# Substitutions in a minibinder against FhuC

The target is the bacterial iron(3+)-hydroxamate import ATP-binding protein FhuC.

Target sequence: MLEVKNISCGYDKIDIIKDATFQAKRGEVLCIVGPNGCGKSTLLKAIGKLIEYKGKIALDSNDIKNLSVKEFAKNIALMTQSNNIYFPYTVYETVALGRYAYLKGILSSLSKEDNLIVMKSIKSVGLIDLKDKLINELSGGQLQRVFLAKSFAQNPEVILLDEPTNHLDLKCQIEILEYLSLWAKENNKIIIAVLHDLNLVNLFGEKVILLSKGEIISKGTPKEVFLKDNLKNVYNIDVKNFMINALKQWQ

Starting binder sequence: FEEFLFEFAKLVIEIFENYDDPEEVTEELYELFYEKLDEVKENYSSEEVDDFKIYYFYVVFDFQ

Structure prediction before any mutation:
């Protein structure tokens, strides 16, 4: 279980996240939702140890500040939203980056075990036939599956995902969330995902955090969190009524 | 050492935010890495040097 207690964090001595407390359970997908600029990515960066924070973050009752960098890199994976390819490696080479914390040196050579883990991870996202293809030659949906496989190859206890479905068509969005849900359940792992589409959160989020202006407004199941007044107060429109009316057009 | 790593992460994020050209980004990251590696070697233990290298990969390849 990941426990986040009284977390405050931000930039230049300004708190973007203000005294946030929640937990994420193994085998479950926890979704974080809220308007742009409310602190969703900042919260993930704090858990990912990219920014300083006040408060306590513990994995299975062990404060993550007690983990060495190598131990942390084996336990927590962060998948940040990016649309650019900076290192146009092959699919295999990109997924192999997930094994860097297990190597005795720089990425020069993988063990037989590391190679099997990399190949299994590529296969798990349906990309085995593309393993030698350069990632800059892939569709957006294929590329996102490569980065997901990299995180699976890291074999962490927690994957933190910042908008993993952004810029994808609906089929690809559903596939990514299915891969994540299956991976969490099969391996008894923790997923924390920032998502924008509340309908996908209703389908894939076992627990939800509604964040507004750096504060947790509500937490629980989608049914408990997605109350008409909660959504209206946070998003400034009657989101629930809008979504129900849109879906009625399908009959 | 922890503050050093957070400052490094901040600089990495700024490079990804301030440059659009992938070649400029990778050039800036390379320069930053070796500058900070030299600083770590001067001021910290060999174990912390190894930790810095792992943290570099963790931060940088998060953006890809």
């Amino acid at each position: 279980m990941l426990e986040v207690k009284n977390i405050s964090c931000g930039y230049d001595k300004i708190d973007i996240i203000k005294d946030a407390t929640f937990q994420a359970k193994r085998g479950e997908v926890l979704c974080i939702v809220g308007p742009n600029g409310c602190g969703k990515s900042t919260l993930l960066k704090a858990i990912g140890k990219l920014i300083e924070y006040k408060g306590k973050i513990a994995l299975d009752s062990n404060d993550i500040k007690n983990l060495s960098v190598k131990e942390f890199a084996k336990n927590i994976a962060l998948m940040t939203q990016s649309n650019n390819i900076y290192f146009p490696y092959t699919v295999y080479e990109t997924v192999a980056l997930g094994r860097y914390a297990y190597l005795k040196g720089i990425l020069s050579s993988l063990s037989k075990e590391d190679n099997l883990i990399v190949m299994k991870s590529i296969k798990s996202v349906g990309l085995i036939d593309l393993k030698d293809k350069l990632i800059n030659e892939l569709s957006g949906g294929q590329l996102q599956r490569v980065f997901l496989a990299k995180s699976f190859a890291q074999n962490p206890e927690v994957i933190l995902l910042d908008e993993p479905t952004n810029h994808l068509d609906l089929k690809c969005q559903i596939e990514i969330l299915e891969y994540l849900s299956l991976w969490a359940k099969e391996n008894n792992k923790i997923i924390i995902a920032v998502l924008h589409d509340l309908n996908l959160v209703n389908l894939f989020g076992e627990k939800v955090i509604l964040l507004s202006k750096g504060e947790i407004i509500s937490k629980g199941t989608p049914k408990e969190v997605f109350l008409k007044d909660n959504l209206k107060n946070v998003y400034n429109i009657d989101v629930k009524n809008f979504m129900i009316n849109a879906l009625k057009q399908w009959q | 050492f922890e503050e050093f790593l957070f400052e490094f992460a901040k600089l990495v994020i700024e490079i990804f935010e301030n440059y659009d050209d992938p070649e400029e980004v990778t050039e800036e990251l390379y320069e930053l890495f070796y500058e900070k590696l030299d600083e770590v070697k001067e001021n910290y233990s060999s174990e912390e040097v190894d930790d810095f290298k792992i943290y570099y990969f963790y931060v940088v390849f998060d953006f890809q």

Every structure and binding change here is a computational prediction, unconfirmed by measurement.

## F6Y and K53M

We begin with binder F6, in helix 1, which lies against target K49, L50, I51 and E52, and K53, in helix 3, which has no steady partner. The predicted effect of F6Y with K53M is favorable for binding.

Y6 keeps the same neighbors, while M53 reaches target I106. That added hydrophobic contact may explain the gain, though neither substitution is tested alone. This variant becomes the parent, the design we build on and compare against.

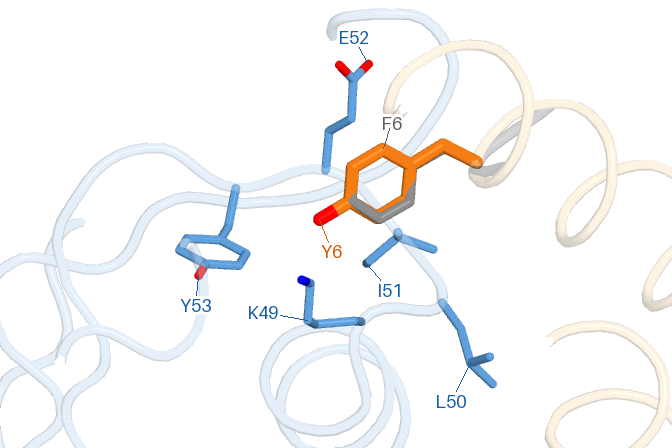
F6Y beside target K49 to Y53, with the old side chain gray, the new one orange and target residues blue. Dashes in these pictures mark polar contacts in a single prediction; the text follows the consensus of the predictions, so the two can differ.

## I54Y and F61N

In helix 3, binder I54 touches target V69, K70 and Y100, while F61 rests on target F87 and L97. With I54Y and F61N, the binder is predicted to bind less tightly.

Both new side chains form hydrogen bonds, but Y54 leaves V69 and Y100, and N61 leaves F87. Polar bonds seem a poor exchange for that packing, and we keep the parent.

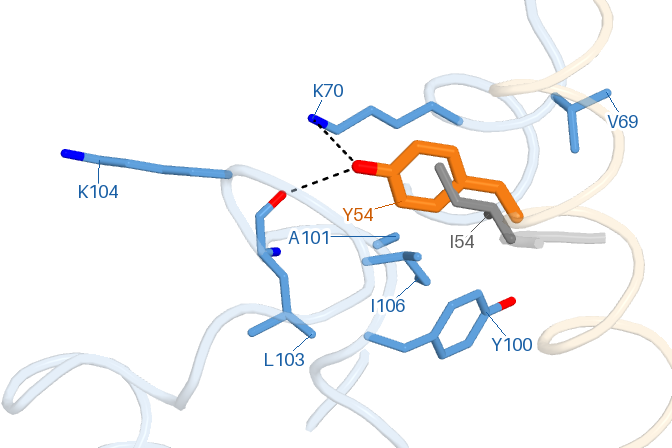
I54Y among target V69, K70, Y100 and L103.

## N18Q and I54Y

Now I54Y is paired with a substitution at binder N18, a helix 1 residue without a lasting target contact. On this prediction, the pair would make binding much weaker.

Q18 finds no partner either. Y54 hydrogen-bonds to target K70 and this time keeps Y100, yet again loses V69. Tyrosine probably fits here less well than isoleucine, although N18Q could contribute.

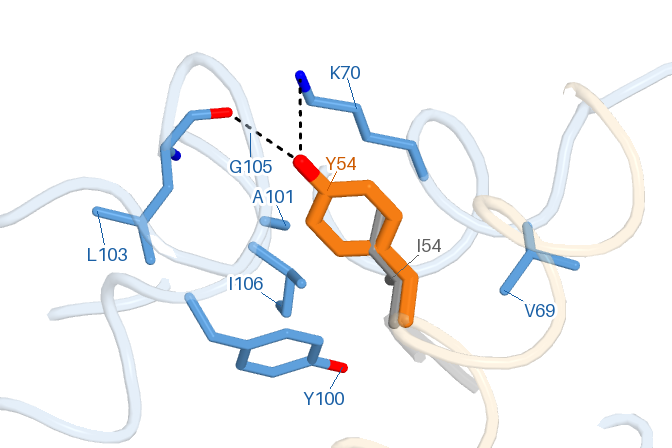
I54Y with target V69, K70, Y100 and I106.

## V25K and Q64N

Binder V25, in helix 2, touches target Y86. The terminal Q64 nestles among target I85, Y86, F87, I135 and F147, hydrogen-bonding to the backbone of Y86 and F87. In the model, the V25K and Q64N variant looks like a worse binder than the parent.

K25 turns to bond with target N84, while N64 only grazes the surface. Asparagine, one carbon shorter, may be unable to reach glutamine's backbone partners.

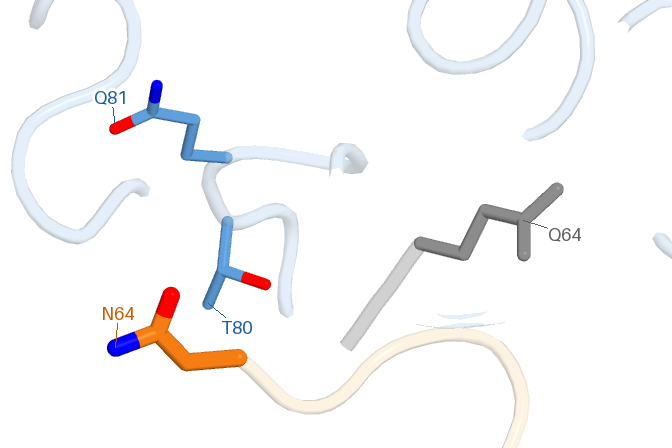
Q64N near target T80 and Q81, with the old binder laid onto the new pose.

## A9G and I54F

Binder A9, in helix 1, sits against target L50, and I54 against target V69, K70 and Y100. Judged against the parent, A9G with I54F confers greatly diminished predicted binding.

The model cannot place this binder reliably, so we have no contacts to interpret. Glycine may destabilize the helix, and another ring at position 54 may fit poorly.

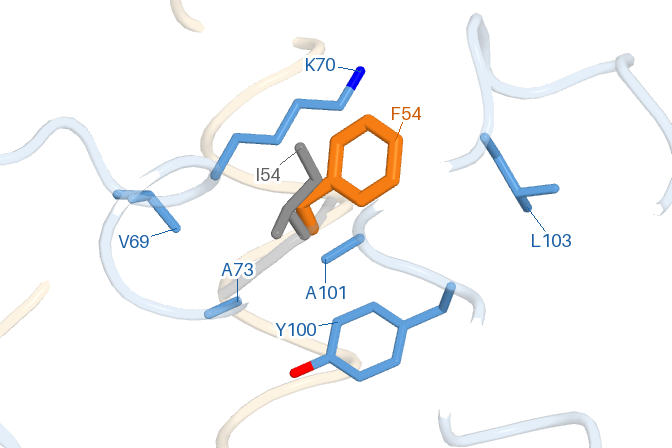
I54F with target V69, K70, A73 and Y100.

## T26M and Y58S

Binder T26, in helix 2, meets target Y86 and F87. Y58, in helix 3, lies among target G48, L50, F72 and Y100 and hydrogen-bonds to the G48 backbone. The T26M and Y58S variant is predicted to be a far worse binder than the parent.

M26 adds target I85, but binder F16, P22 and V25 all lose target Y86. S58 makes only glancing contact, probably leaving the ring's pocket empty.

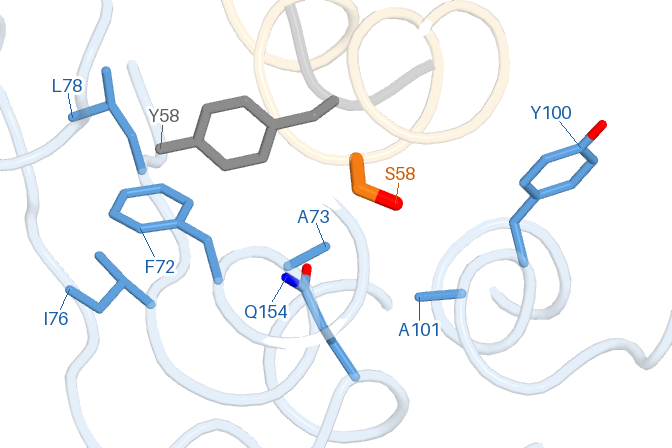
Y58S among target F72, A73, Y100 and Q154.

## Y6R and F57E

Binder Y6 covers target K49 through E52, and F57, in helix 3, leans on target Y100. The computed effect of Y6R with F57E is strongly unfavorable for binding.

No trustworthy bound arrangement emerges. Plausibly, replacing two rings with charges sacrifices packing and makes shedding water more costly.

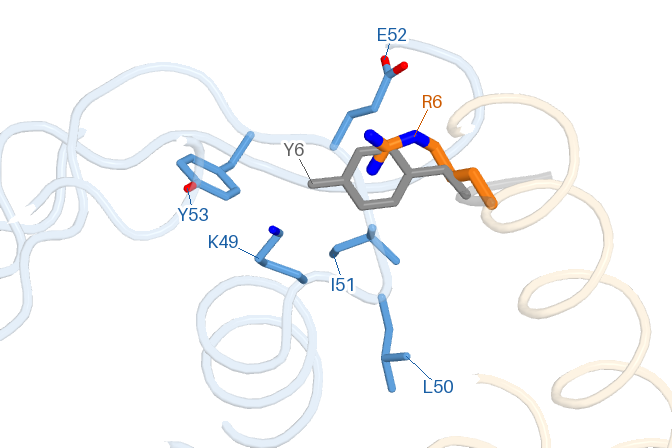
Y6R beside target K49, L50, I51 and E52.

## Y6I and Y58K

We return to binder Y6, along target K49 through E52, and Y58, in the pocket by target G48 and L50. With Y6I and Y58K, the modelled binder appears to bind less tightly.

I6 loses K49. K58 preserves the G48 hydrogen bond and touches target F72 and Y100, but loses L50. A flexible chain may only partly stand in for the ring.

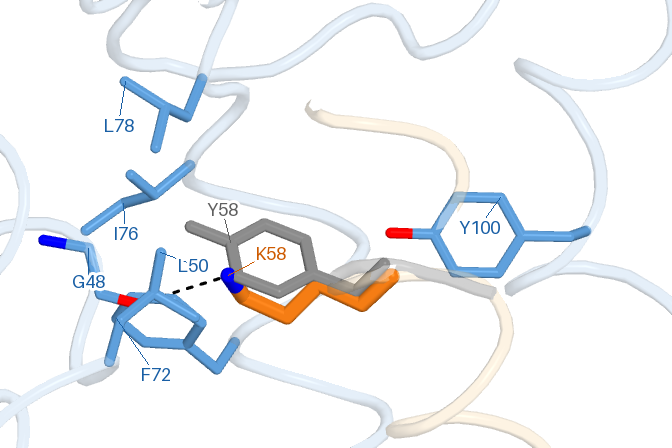
Y58K among target G48, L50, F72 and Y100.

## P22H and F61L

Binder P22, in helix 2, touches target Y86. F61 contacts target F87 and L97, and its backbone bonds to target K150. On this prediction, P22H with F61L would make binding weaker.

H22 merely brushes Y86, which also loses binder F16, V25 and T26. L61 retains only L97. Looser packing around Y86 and F87 is the likely cost.

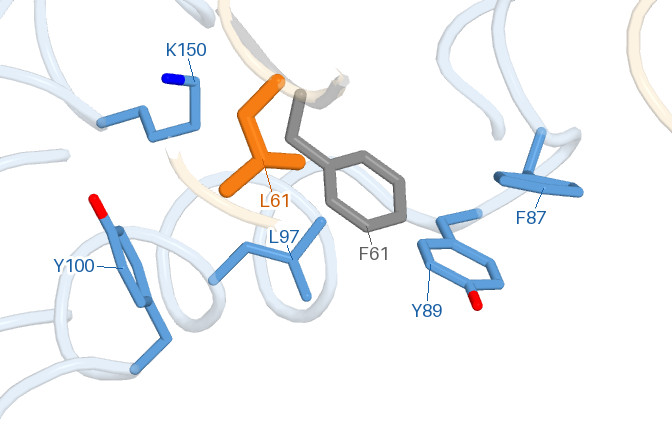
F61L with target F87, L97 and K150.

## A9L and F57H

Binder A9 faces target L50, and F57 faces target Y100. In the model, the A9L and F57H variant looks like a much worse binder than the parent.

Both new residues keep those partners, but binder Y6 loses target K49, L50 and I51. The bulkier leucine may push helix 1 away, and the more polar histidine may suit Y100 less well.

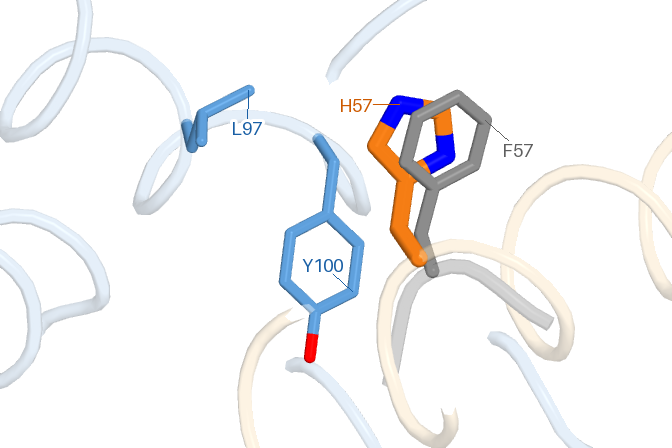
F57H beside target L97 and Y100.

## F57M and D62S

Our parent still carries just F6Y and K53M, and its F57 touches target Y100. D62, late in helix 3, touches target L78, bonds through its backbone to T80 and forms a salt bridge with K150. Judged against the parent, F57M with D62S confers greatly improved predicted binding.

M57 keeps Y100. S62 gives up the salt bridge but adds a hydrogen bond to the L78 backbone, and binder I13 gains target K45 and L50. A small, neutral hydroxyl may settle here more easily than a carboxylate, though we cannot separate the two substitutions. Both enter the new parent.

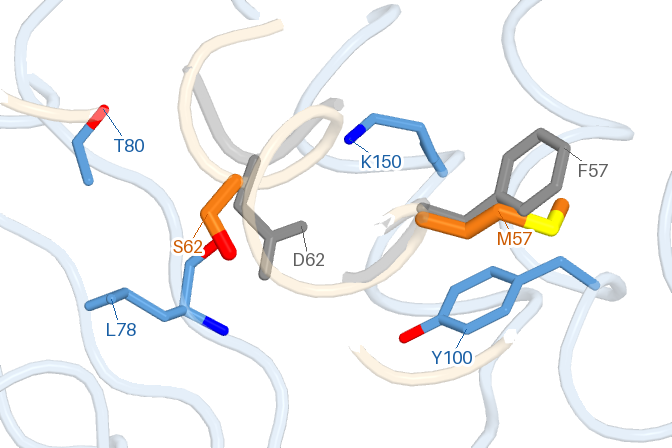
D62S and F57M with target L78, T80, Y100 and K150.

## Y58W and Q64V

Both binder side chains hydrogen-bond to target backbone, Y58 at G48 and Q64 at Y86 and F87. The Y58W and Q64V variant is expected to be a worse binder than the parent.

W58 reaches target A73, I76 and L78 and bonds to the I76 backbone, but loses Y100 and the G48 bond. V64 cannot make glutamine's side-chain bonds. The new contacts apparently fail to repay those losses.

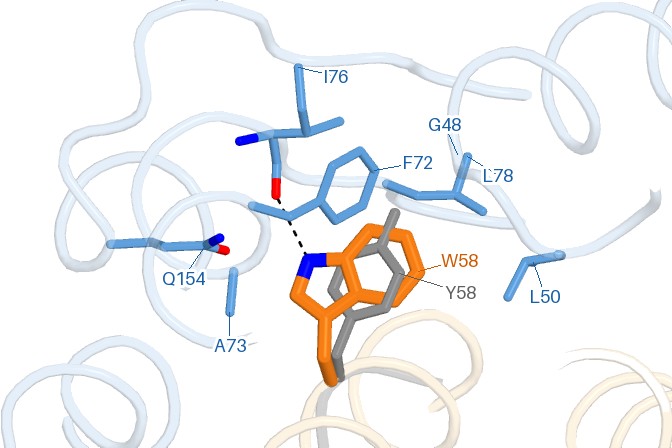
Y58W among target G48, F72, I76 and L78.

## M57W and V60F

In helix 3, binder M57 touches target Y100, and V60 touches target F87. The predicted effect of M57W with V60F is unfavorable for binding.

The larger rings keep those partners, but binder M53, F61 and Q64 lose target I106, F87 and I85, respectively. Extra bulk seems to displace the neighbors.

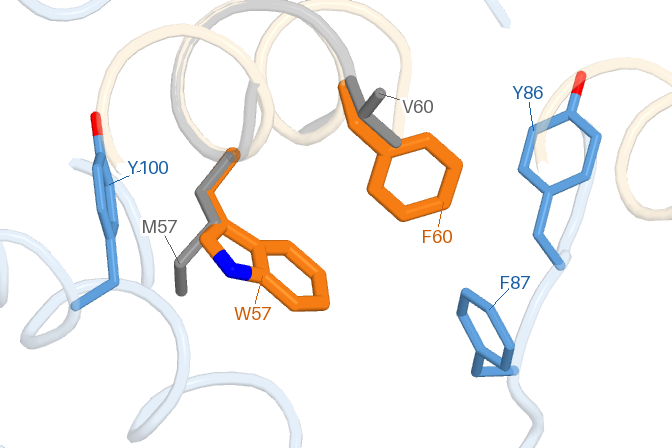
M57W and V60F with target Y86, F87 and Y100.

## E2I and D51E

Binder E2, in helix 1, skims target K49, while D51, in helix 3, touches target V69. With E2I and D51E, the binder is predicted to bind about as tightly as the parent.

I2 has no steady partner. E51 adds hydrogen bonds to the backbone of target V69 and K70, perhaps offset by the cost of ordering a longer side chain. The parent stays.

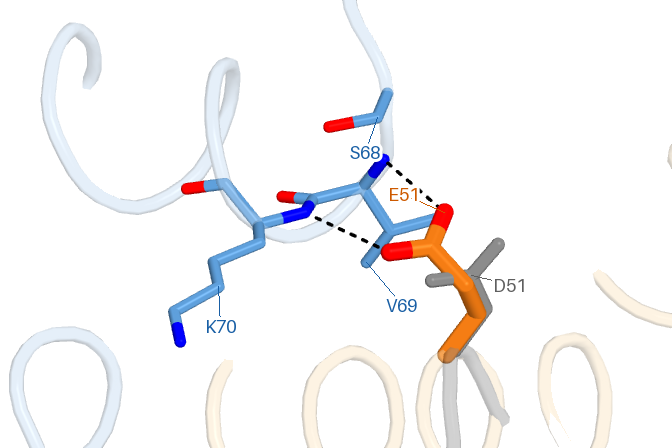
D51E beside target S68, V69 and K70.

## D20L and F61W

Binder D20, in a loop, grazes target N84, and F61 lies against target F87 and L97. On this prediction, D20L with F61W would leave binding essentially unchanged.

L20 remains peripheral. W61 keeps the old contacts and adds target Y100, while binder Q64 loses target I85. The site seems to tolerate a larger ring, but neither substitution is kept.

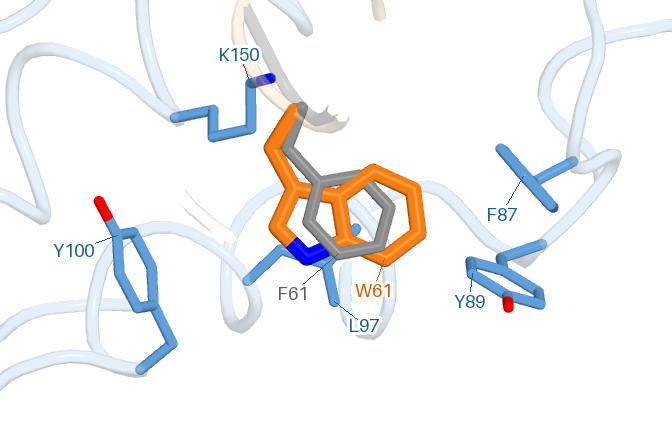
F61W among target F87, L97, Y100 and K150.

## What FhuC wants from a binder

The best design carries F6Y, K53M, F57M and D62S, and is predicted to bind far better than the start.

Final sequence: FEEFLYEFAKLVIEIFENYDDPEEVTEELYELFYEKLDEVKENYSSEEVDDFMIYYMYVVFSFQ

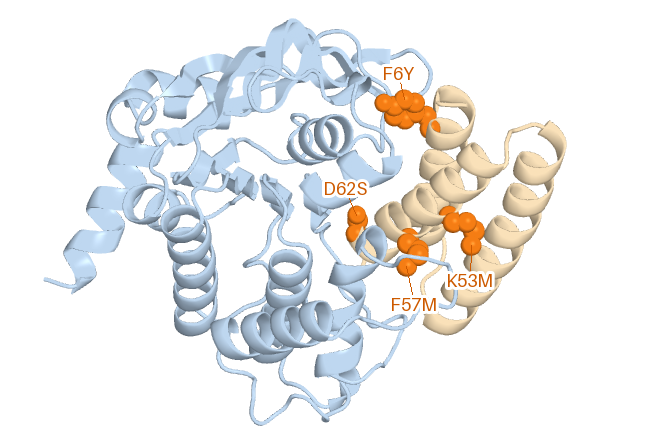
The final complex, with the target pale blue, the binder pale orange and the substituted side chains as orange spheres.

The predictions favor an interface centered on helix 3, although every lesson comes from paired substitutions. They favor isoleucine at binder position 54 against target V69, tyrosine at 58 bonding to target G48, and an aromatic ring at 61 against target F87 and L97. They also favor flexible methionines at 53 and 57, with serine at 62 and glutamine at 64 to hydrogen-bond to target backbone.

On the flanks, the preferred binder keeps a ring at 6 and alanine at 9 against target L50, with P22, V25 and T26 around target Y86.

The predictions argue against rings at 54, added bulk at 57 and 60 together, and small or charged replacements for the interface aromatics. Extra hydrogen bonds appear most useful when the surrounding packing survives.